# Mutating a nanobody against the UPF0235 protein CU100_00970

The target is CU100_00970, a UPF0235 family protein from Phyllobacterium. The site lies along a helix near the end of the sequence shown, together with the neighbouring N-terminal segment.

Target sequence: MALWFREELDGIILFVRLTPRSAKDAIKGIKAAESGRYHLQVRVRAVPEDGKANLALVRLLSKWLDVAVRDMTIVSGATSRLKHIKISGDAEELALKLAALAPPET

Starting nanobody: QVQLQESGGGLVQAGGSLRLSCAASGSISSIWLMGWYRQAPGKEREFVAAILRSGRTYYADSVKGRFTISRDNAKNTVYLQMNSLKPEDTAVYYCAVGTRNDYIFSYWGQGTQVTVSS

In silico complex, binder last:
């Protein structure tokens, strides 16, 4: 079953593929990887040095989801393009937000 | 595998009301997520409302307080009660459903036209 995030007791874990050094900061869509897991495709202008791309990612997601930066933590993949991001809050509310905002498949 | 049948669209005057229905049928034993999207001419498809099997709901800001989503789990049917309709609500309304635990709208209806005249 394809799932681009996981519910937890106090929030969700979002699965992201980050592309740094892009022309624009953008949420591009949801794609299946070869493993069958889905990832939100995100592009940022920031370079992948000194945590700059990670900070840009969290700020972009904060704006997109209307969730405070302090409620987001990269819990896996700090130095990888494949990241797991913990978003703290009501898990069902966050899951519905994600479903509602998800770009359609192209 | 899953067929969606939308109904209830039509022409209505501004300030009026309309109720959309969408029945899901096929080889799915349960449907986790149901919702409505709409698309006006020249615009991208936009989210309207969603409802979980639990009854938890989420609405786009543009429809909060005017539209109410509901579902009948026994009939696998989702409804959209649209009140205080405005000309900007004119669009093709699409029913969408997702399977258990994926929070992805995997099946889409063919759409029903809603036209709100001033």
């Amino acid at each position: 079953m394809a799932l681009w995030f996981r519910e937890e007791l106090d929030g969700i874990i979002l699965f992201v593929r980050l592309t740094p050094r892009s022309a624009k900061d953008a949420i591009k869509g949801i794609k299946a990887a070869e493993s069958g897991r889905y990832h939100l495709q995100v592009r940022v202008r920031a370079v992948p040095e000194d945590g700059k791309a990670n900070l840009a990612l969290v700020r972009l997601l904060s704006k997109w989801l209307d969730v405070a930066v302090r409620d987001m933590t990269i819990v896996s993949g700090a130095t990888s393009r494949l990241k797991h991001i913990k978003i703290s809050g009501d898990a069902e509310e966050l899951a519905l937000k994600l479903a509602a905002l998800a770009p359609p498949e192209t | 595998q899953v067929q969606l049948q939308e109904s209830g669209g039509g022409l209505v005057q501004a300030g009026g009301s309309l109720r959309l229905s969408c029945a899901a049928s096929g080889s799915i034993s349960s449907i986790w997520l149901m919702g409505w999207y709409r698309q006006a001419p020249g615009k991208e498809r936009e989210f309207v409302a969603a409802i979980l099997r639990s009854g938890r709901t989420y609405y786009a800001d543009s429809v909060k307080g005017r539209f109410t989503i509901s579902r009948d789990n026994a009939k696998n049917t989702v409804y959209l009660q649209m009140n205080s309709l405005k000309p900007e609500d004119t669009a093709v309304y699409y029913c969408a459903v997702g399977t258990r635990n994926d929070y992805i709208f995997s099946y889409w209806g063919q759409g029903t036209q809603v036209t709100v005249s001033s």

The target helix presents a hydrophobic face of Ala95, Leu96, Ala99 and Ala100, with acidic Asp90, Glu92 and Glu93 at one end. The nanobody's CDR2 loop lies against this helix, while CDR3 also reaches target Met1, Trp4, Phe5 and Glu7. Numbering is sequential along each chain and follows no antibody scheme.

All structures and binding effects here, however plausible, are computed and have not been measured. Each round mutates the best nanobody so far, called the parent.

## Round 1

Would the Y58F/N101D variant bind the target less well than the parent?

Prediction: Yes, far less well. In the parent, CDR2 Tyr58 rests on target Leu96, Lys97 and Ala100, while CDR3 Asn101 only grazes target Met1. The mutations remove a hydroxyl and add a negative charge. The variant has no reliable modelled pose, so the contacts cannot show which change is responsible.

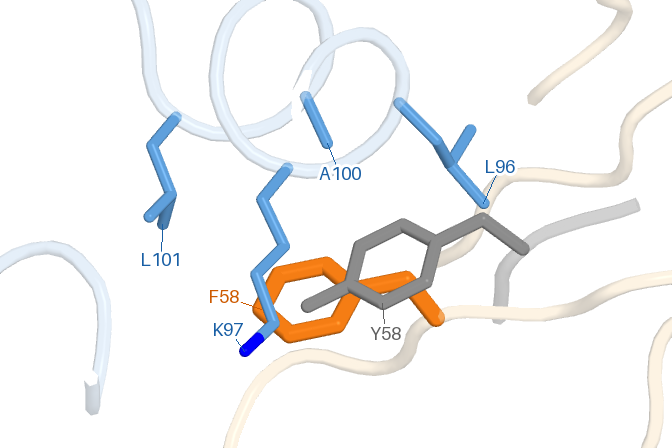
Y58F beside target Leu96, Lys97, Ala100 and Leu101, with the old side chain gray, the new one orange and target residues blue. In every panel, a dashed line is a polar contact in that particular model; some don't hold up in repeat predictions, and the text doesn't count them.

## Round 2

Following L33Y, how does the nanobody compare with the parent?

Prediction: It binds far worse. Leu33 in CDR1 sits just within reach of target Leu96 and Ala99. With tyrosine there, the nanobody cannot be placed with confidence, perhaps because the gap is too small for a rigid aromatic ring.

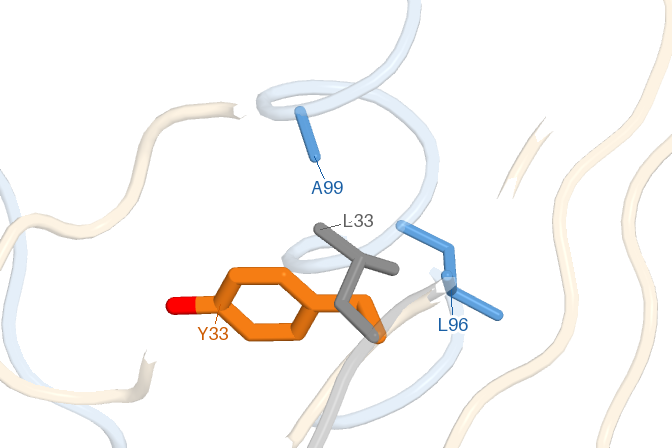
L33Y laid onto the parent's pose, near target Leu96 and Ala99.

## Round 3

Does L33W/L52I favour or disfavour binding?

Prediction: It strongly disfavours binding, and no dependable pose emerges. Tryptophan puts an even larger ring at binder position 33. Isoleucine moves the branch point of CDR2 Leu52, which lies against target Glu92 and Leu96 in the parent. Crowding at 33 would agree with round 2, but either mutation could contribute.

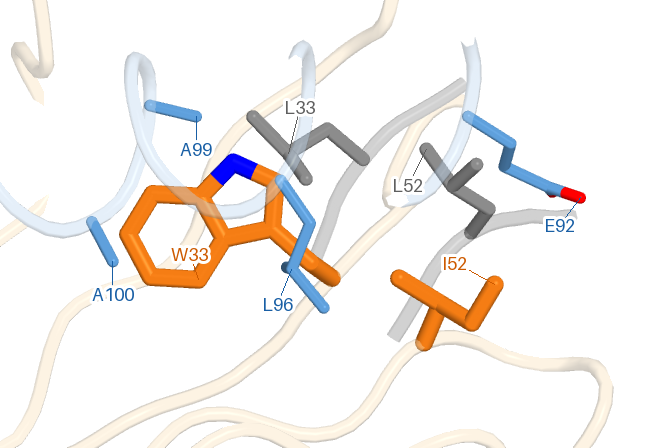
L33W/L52I with target Glu92, Leu96, Ala99 and Ala100.

## Round 4

Would Y58Q/Y103N weaken binding relative to the parent?

Prediction: Yes, the variant binds less well. Binder Gln58 keeps target Leu96 but loses Lys97 and Ala100. In CDR3, Tyr103 lies against target Phe5, Ala95 and Ala99 and hydrogen-bonds to Glu7, whereas Asn103 meets target Tyr38 and hydrogen-bonds to Glu105. New contacts elsewhere, including a salt bridge from binder Arg100 to target Glu7, apparently do not make up for the lost hydrophobic packing.

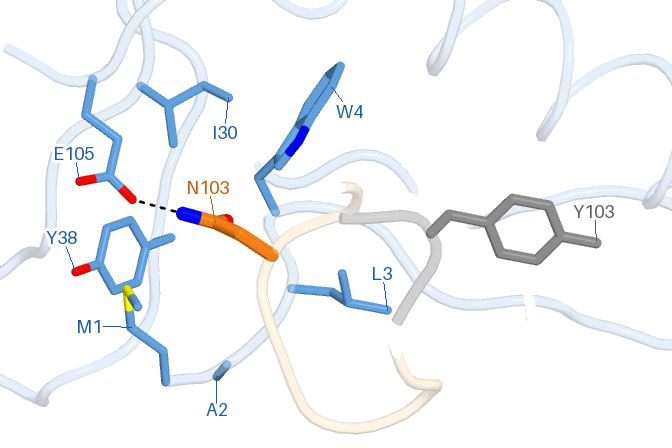
Y103N with the parent laid onto the new pose, near target Trp4, Ile30, Tyr38 and Glu105.

## Round 5

How does binding after N101S/D102S compare with the parent's?

Prediction: It is far better, and this variant becomes the parent. Binder Asn101 and Asp102 reach only target Met1. Ser101 instead makes a backbone-to-backbone hydrogen bond with target Leu3, and Ser102 touches Leu3 and forms a backbone hydrogen bond to Trp4.

Binder Tyr103 also gains a backbone hydrogen bond to target Trp4, while giving up Glu7 and Ala99. Binder Ile104 now reaches target Ile30, and binder Leu33 settles on target Ala99. Small, neutral side chains may let CDR3 lie closely along the target's N-terminal segment, though neither serine can be credited separately.

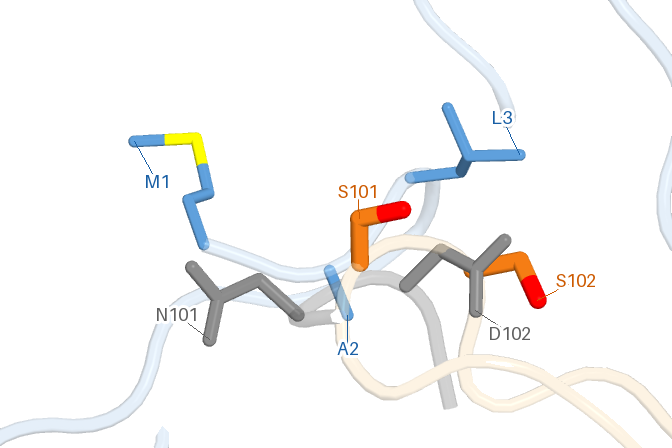
N101S/D102S alongside target Met1, Ala2 and Leu3.

## Round 6

Is L33G favourable or unfavourable for binding?

Prediction: It is very unfavourable. Binder Leu33 now rests on target Ala99, and glycine removes that side chain altogether, leaving the pose uncertain. An empty space or a more flexible backbone could be the cause. Taken with L33Y, this suggests that the position needs a side chain of intermediate size.

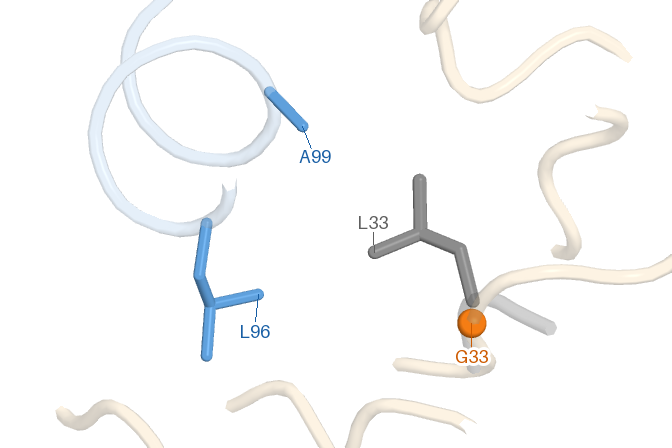
L33G laid onto the parent's pose, beside target Leu96 and Ala99.

## Round 7

Would the A50S/S101R variant bind less well than the parent?

Prediction: Yes, far less well, with no trustworthy pose. Ala50 in CDR2 lightly brushes target Leu96, so serine brings a polar group near a hydrophobic surface. Binder Ser101 bonds to target Leu3 through its backbone, an arrangement that a long, charged arginine might disturb. The two effects cannot be separated.

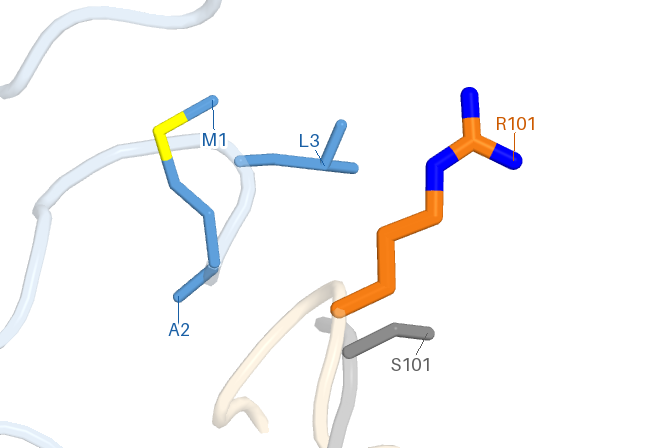
S101R near target Met1, Ala2 and Leu3.

## Round 8

Following R56Y/Y58F, how does the nanobody compare with the parent?

Prediction: It binds far worse, and its placement is unresolved. Arg56 in the parent's CDR2 forms salt bridges with target Asp90 and Glu92 and leans on Leu96. Neutral tyrosine cannot replace that charge pairing. This is a plausible cost, although binder position 58 loses its hydroxyl at the same time.

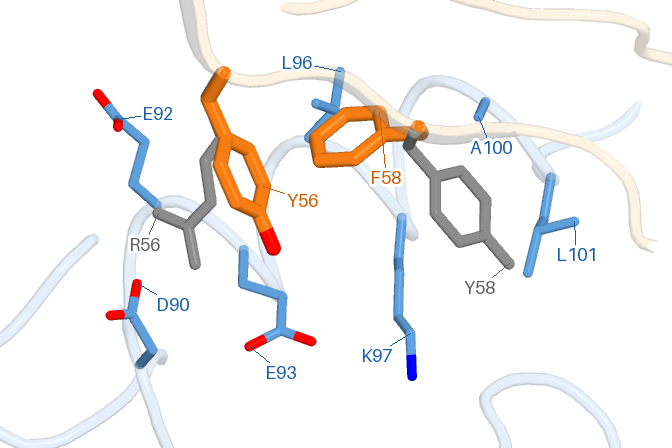
R56Y/Y58F laid onto the parent's pose, with target Asp90, Glu92, Leu96, Lys97 and Ala100.

## Round 9

Does R56K/F105Y help or hinder binding?

Prediction: It hinders binding greatly. Binder Lys56 keeps a positive charge but pairs with target Glu93 in place of Asp90 and Glu92. Binder Phe105 sits on target Ala99, whereas Tyr105 lies against target Ala100 and hydrogen-bonds to its backbone.

The pose shifts: CDR1 gains contact with the helix, but framework Tyr37 and Phe47 lose target Ala100, and binder Leu52 loses target Glu92. Even a pair of conservative mutations can rearrange a modelled interface.

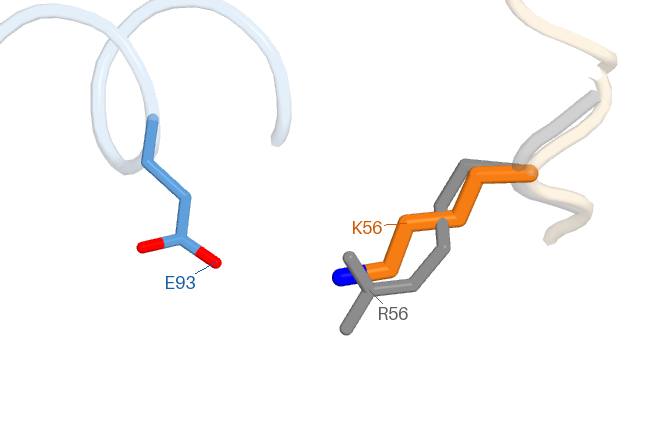
R56K and target Glu93, with the parent laid onto the new pose.

## Round 10

Would I104Y make the nanobody bind less well than the parent?

Prediction: No, it binds about as well, and the parent keeps Ile104. That CDR3 residue touches target Trp4 and Ile30. Tyrosine keeps Ile30, adds target Ala102, Pro104 and Glu105, and hydrogen-bonds to the backbone of target Pro103 and Glu105. Losing the Trp4 contact may offset these gains.

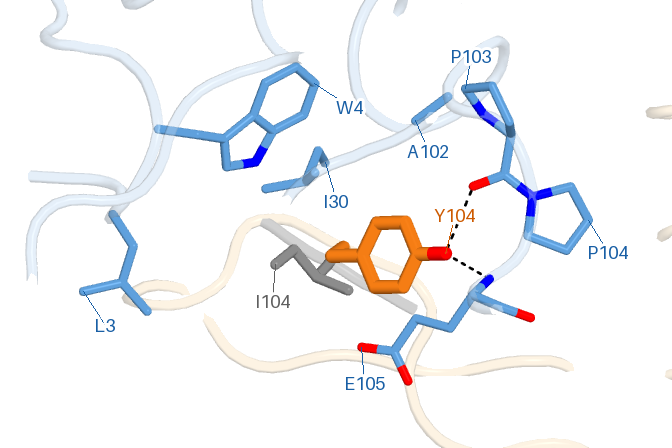
I104Y among target Trp4, Ile30, Ala102, Pro103, Pro104 and Glu105.

## Round 11

How does the S54R/F105M variant compare with the parent?

Prediction: It binds far worse. Ser54 in CDR2 hydrogen-bonds to target Glu92, but arginine hardly reaches that residue despite its complementary charge. Binder Met105 only skims target Ala99, where phenylalanine sits snugly. The backbone hydrogen bonds from binder positions 101–103 to target Leu3 and Trp4 also disappear, so the disruption seems to spread beyond the mutated positions.

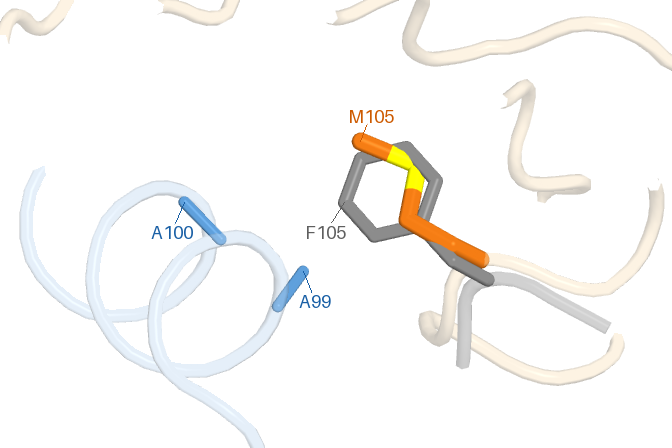
F105M beside target Ala99 and Ala100.

## Round 12

Does R56N/Y58N favour or disfavour binding?

Prediction: It strongly disfavours binding, and no convincing pose is found. Asparagine is short, polar and neutral. It cannot reproduce the salt bridges from binder Arg56 to target Asp90 and Glu92, and probably covers less of target Leu96, Lys97, Ala100 and Leu101 than binder Tyr58 does.

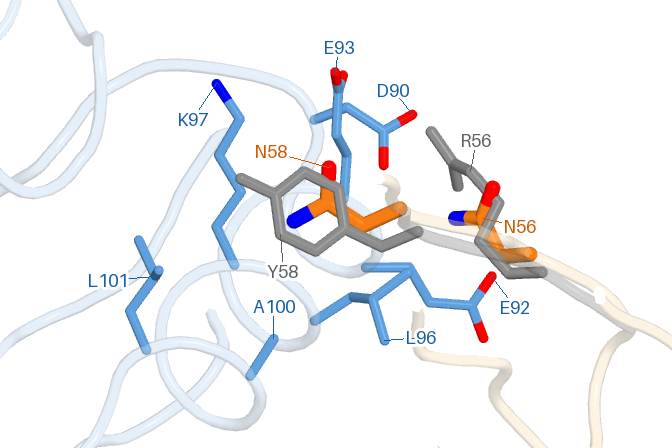
R56N/Y58N with target Asp90, Glu92, Leu96, Lys97, Ala100 and Leu101.

## Round 13

Would Y58F/S102D weaken binding relative to the parent?

Prediction: Yes, by a wide margin, and the pose is uncertain. Aspartate returns to binder position 102, where serine nestles against target Leu3 and makes a backbone hydrogen bond to Trp4. A charge may suit that setting poorly, but the hydroxyl removed from binder Tyr58 could also matter.

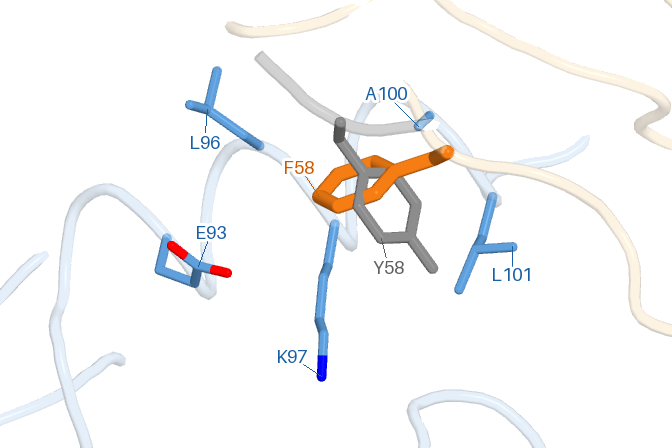
Y58F near target Glu93, Leu96, Lys97, Ala100 and Leu101.

## Round 14

Following S54D/Y103Q, how does binding compare with the parent's?

Prediction: It is far worse. Binder Asp54 loses serine's hydrogen bond to target Glu92 and finds no lasting partner, possibly because the two acids repel. Binder Gln103 keeps target Phe5 and hydrogen-bonds to the backbone of Trp4 and Phe5, but loses tyrosine's contact with Ala95. Binder Ser101 and Ser102 lose their backbone hydrogen bonds, and gains such as a salt bridge from binder Arg100 to target Glu7 do not appear to compensate.

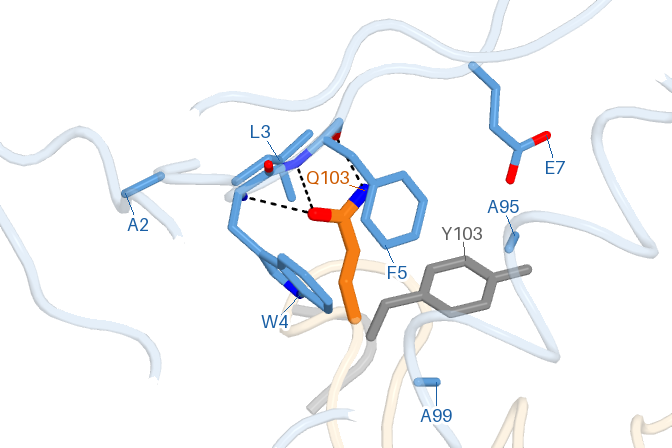
Y103Q among target Leu3, Trp4, Phe5, Glu7 and Ala95.

## Round 15

Does Y58L help or hinder binding?

Prediction: It does neither, and the parent keeps Tyr58. Leucine holds on to target Leu96 and Lys97 but gives up Ala100 and Leu101, while binder Arg56 adds packing against target Glu92. An aromatic ring therefore seems dispensable here when a suitably shaped hydrophobic side chain takes its place.

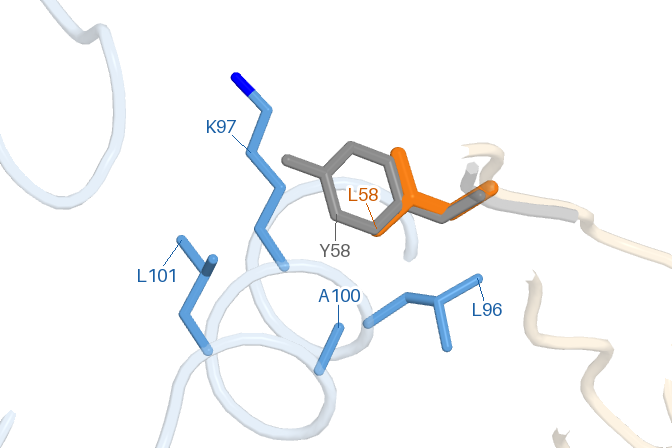
Y58L beside target Leu96, Lys97, Ala100 and Leu101.

## Round 16

Would the R56Q/Y103L variant bind less well than the parent?

Prediction: Yes, far less well, and it cannot be positioned reliably. Glutamine removes the charge that binder Arg56 offers to target Asp90 and Glu92. Leucine replaces the ring of binder Tyr103, a residue that contacts target Ala2, Phe5 and Ala95. Either loss could account for the result.

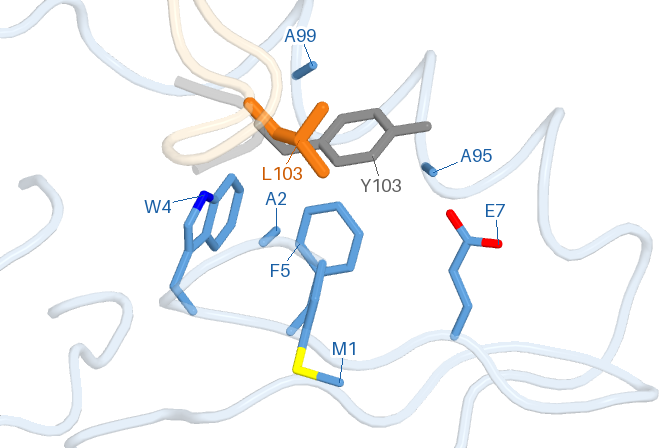
Y103L near target Ala2, Trp4, Phe5, Ala95 and Ala99.

## Round 17

How does the nanobody with Y58W/I104L compare with the parent?

Prediction: It binds far worse, with no settled pose. Tryptophan at binder position 58 may be too bulky against the target helix, and leucine at 104 may fit target Trp4 and Ile30 differently from isoleucine. Each position tolerates another mutation on its own, and the contacts leave the cause open.

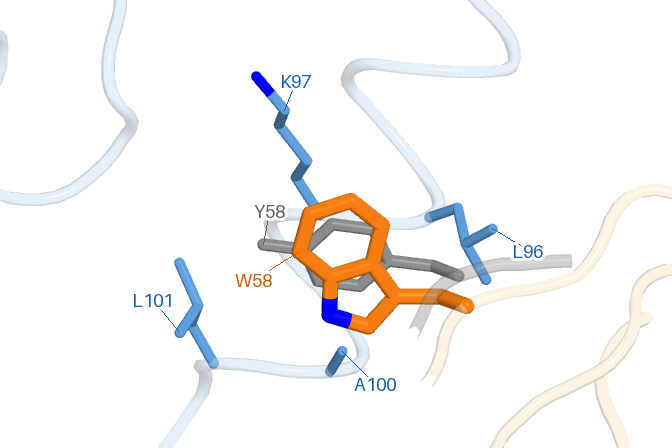
Y58W with target Leu96, Lys97, Ala100 and Leu101.

## Round 18

Is L33F/Y58F favourable or unfavourable for binding?

Prediction: It is very unfavourable, and the pose is again in doubt. A ring replacing binder Leu33, next to target Ala99, fits the crowding suspected earlier. Every variant carrying Y58F also fares badly, but always with a second mutation. Since leucine is tolerated at binder position 58, the missing hydroxyl alone is a weak explanation.

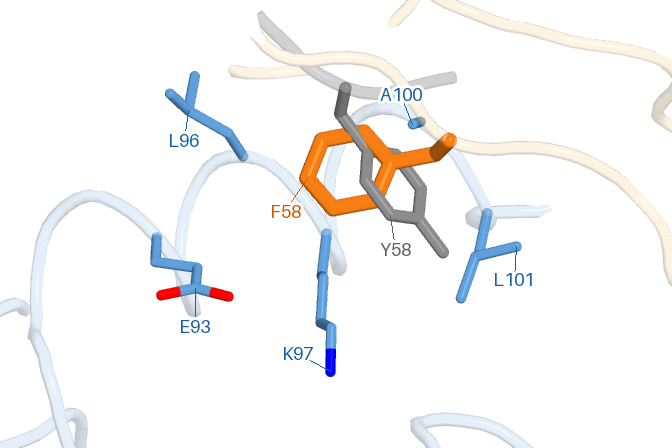
Y58F alongside target Glu93, Leu96, Lys97, Ala100 and Leu101.

## Round 19

Would the Y103W variant bind less well than the parent?

Prediction: No, it binds better and becomes the parent. Binder Trp103 keeps the backbone hydrogen bond to target Trp4 and the contacts with Phe5 and Ala95, and trades target Ala2 for Leu96. Its larger ring plausibly spans the space between the N-terminal strand and the helix more fully. Binder Arg100 also gains a salt bridge with target Glu7, and binder Arg56 adds packing against target Glu92.

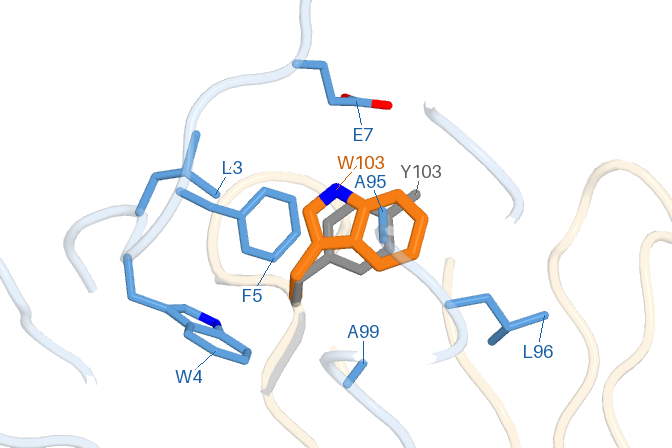
Y103W among target Trp4, Phe5, Glu7, Ala95 and Leu96.

## Which design comes out best?

The best design carries N101S/D102S/Y103W, all in CDR3. It is predicted to bind far better than the starting nanobody, and its interface is modelled with confidence.

Final nanobody: QVQLQESGGGLVQAGGSLRLSCAASGSISSIWLMGWYRQAPGKEREFVAAILRSGRTYYADSVKGRFTISRDNAKNTVYLQMNSLKPEDTAVYYCAVGTRSSWIFSYWGQGTQVTVSS

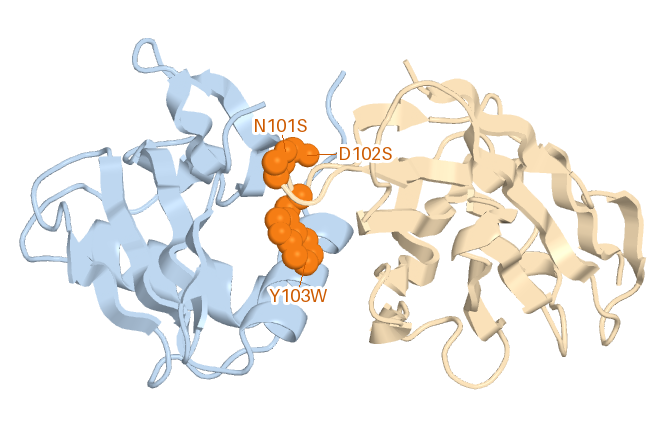
The whole final complex, with the target pale blue, the nanobody pale orange and the N101S/D102S/Y103W side chains as orange spheres.

## What does this target want from a binder?

The predictions favour a binder that holds both the helix and the N-terminal segment. In CDR3, they favour small, neutral serines at 101 and 102 and a large aromatic residue at 103, with tryptophan the best of those tried. In the final model, binder Ser102 and Trp103 make backbone hydrogen bonds to target Trp4, and Trp103 covers target Phe5, Ala95 and Leu96. Binder Ile104 lies on target Trp4 and Ile30, and tyrosine there is predicted to do about as well.

Along the helix, the predictions favour a medium-sized leucine at binder position 33 and tyrosine or leucine at 58. Binder Phe47, Leu52 and Phe105 supply further hydrophobic contact, and Tyr37 hydrogen-bonds to the backbone of target Ala100. At the acidic end, binder Ser54 hydrogen-bonds to target Glu92, and binder Arg56 pairs with target Asp90 and Glu92. Keeping binder positions 52, 54, 56 and 105 unchanged looks prudent, although each is mutated only alongside another position.

The predictions argue against glycine or aromatic rings at binder position 33. With less certainty, because the mutations come in pairs, they also argue against charges at 54, 101 or 102, smaller polar residues at 58 or 103, and replacing Arg56, even with lysine. New contacts alone do not ensure better predicted binding, especially when they come at the expense of the CDR3 backbone hydrogen bonds or the fit on the helix.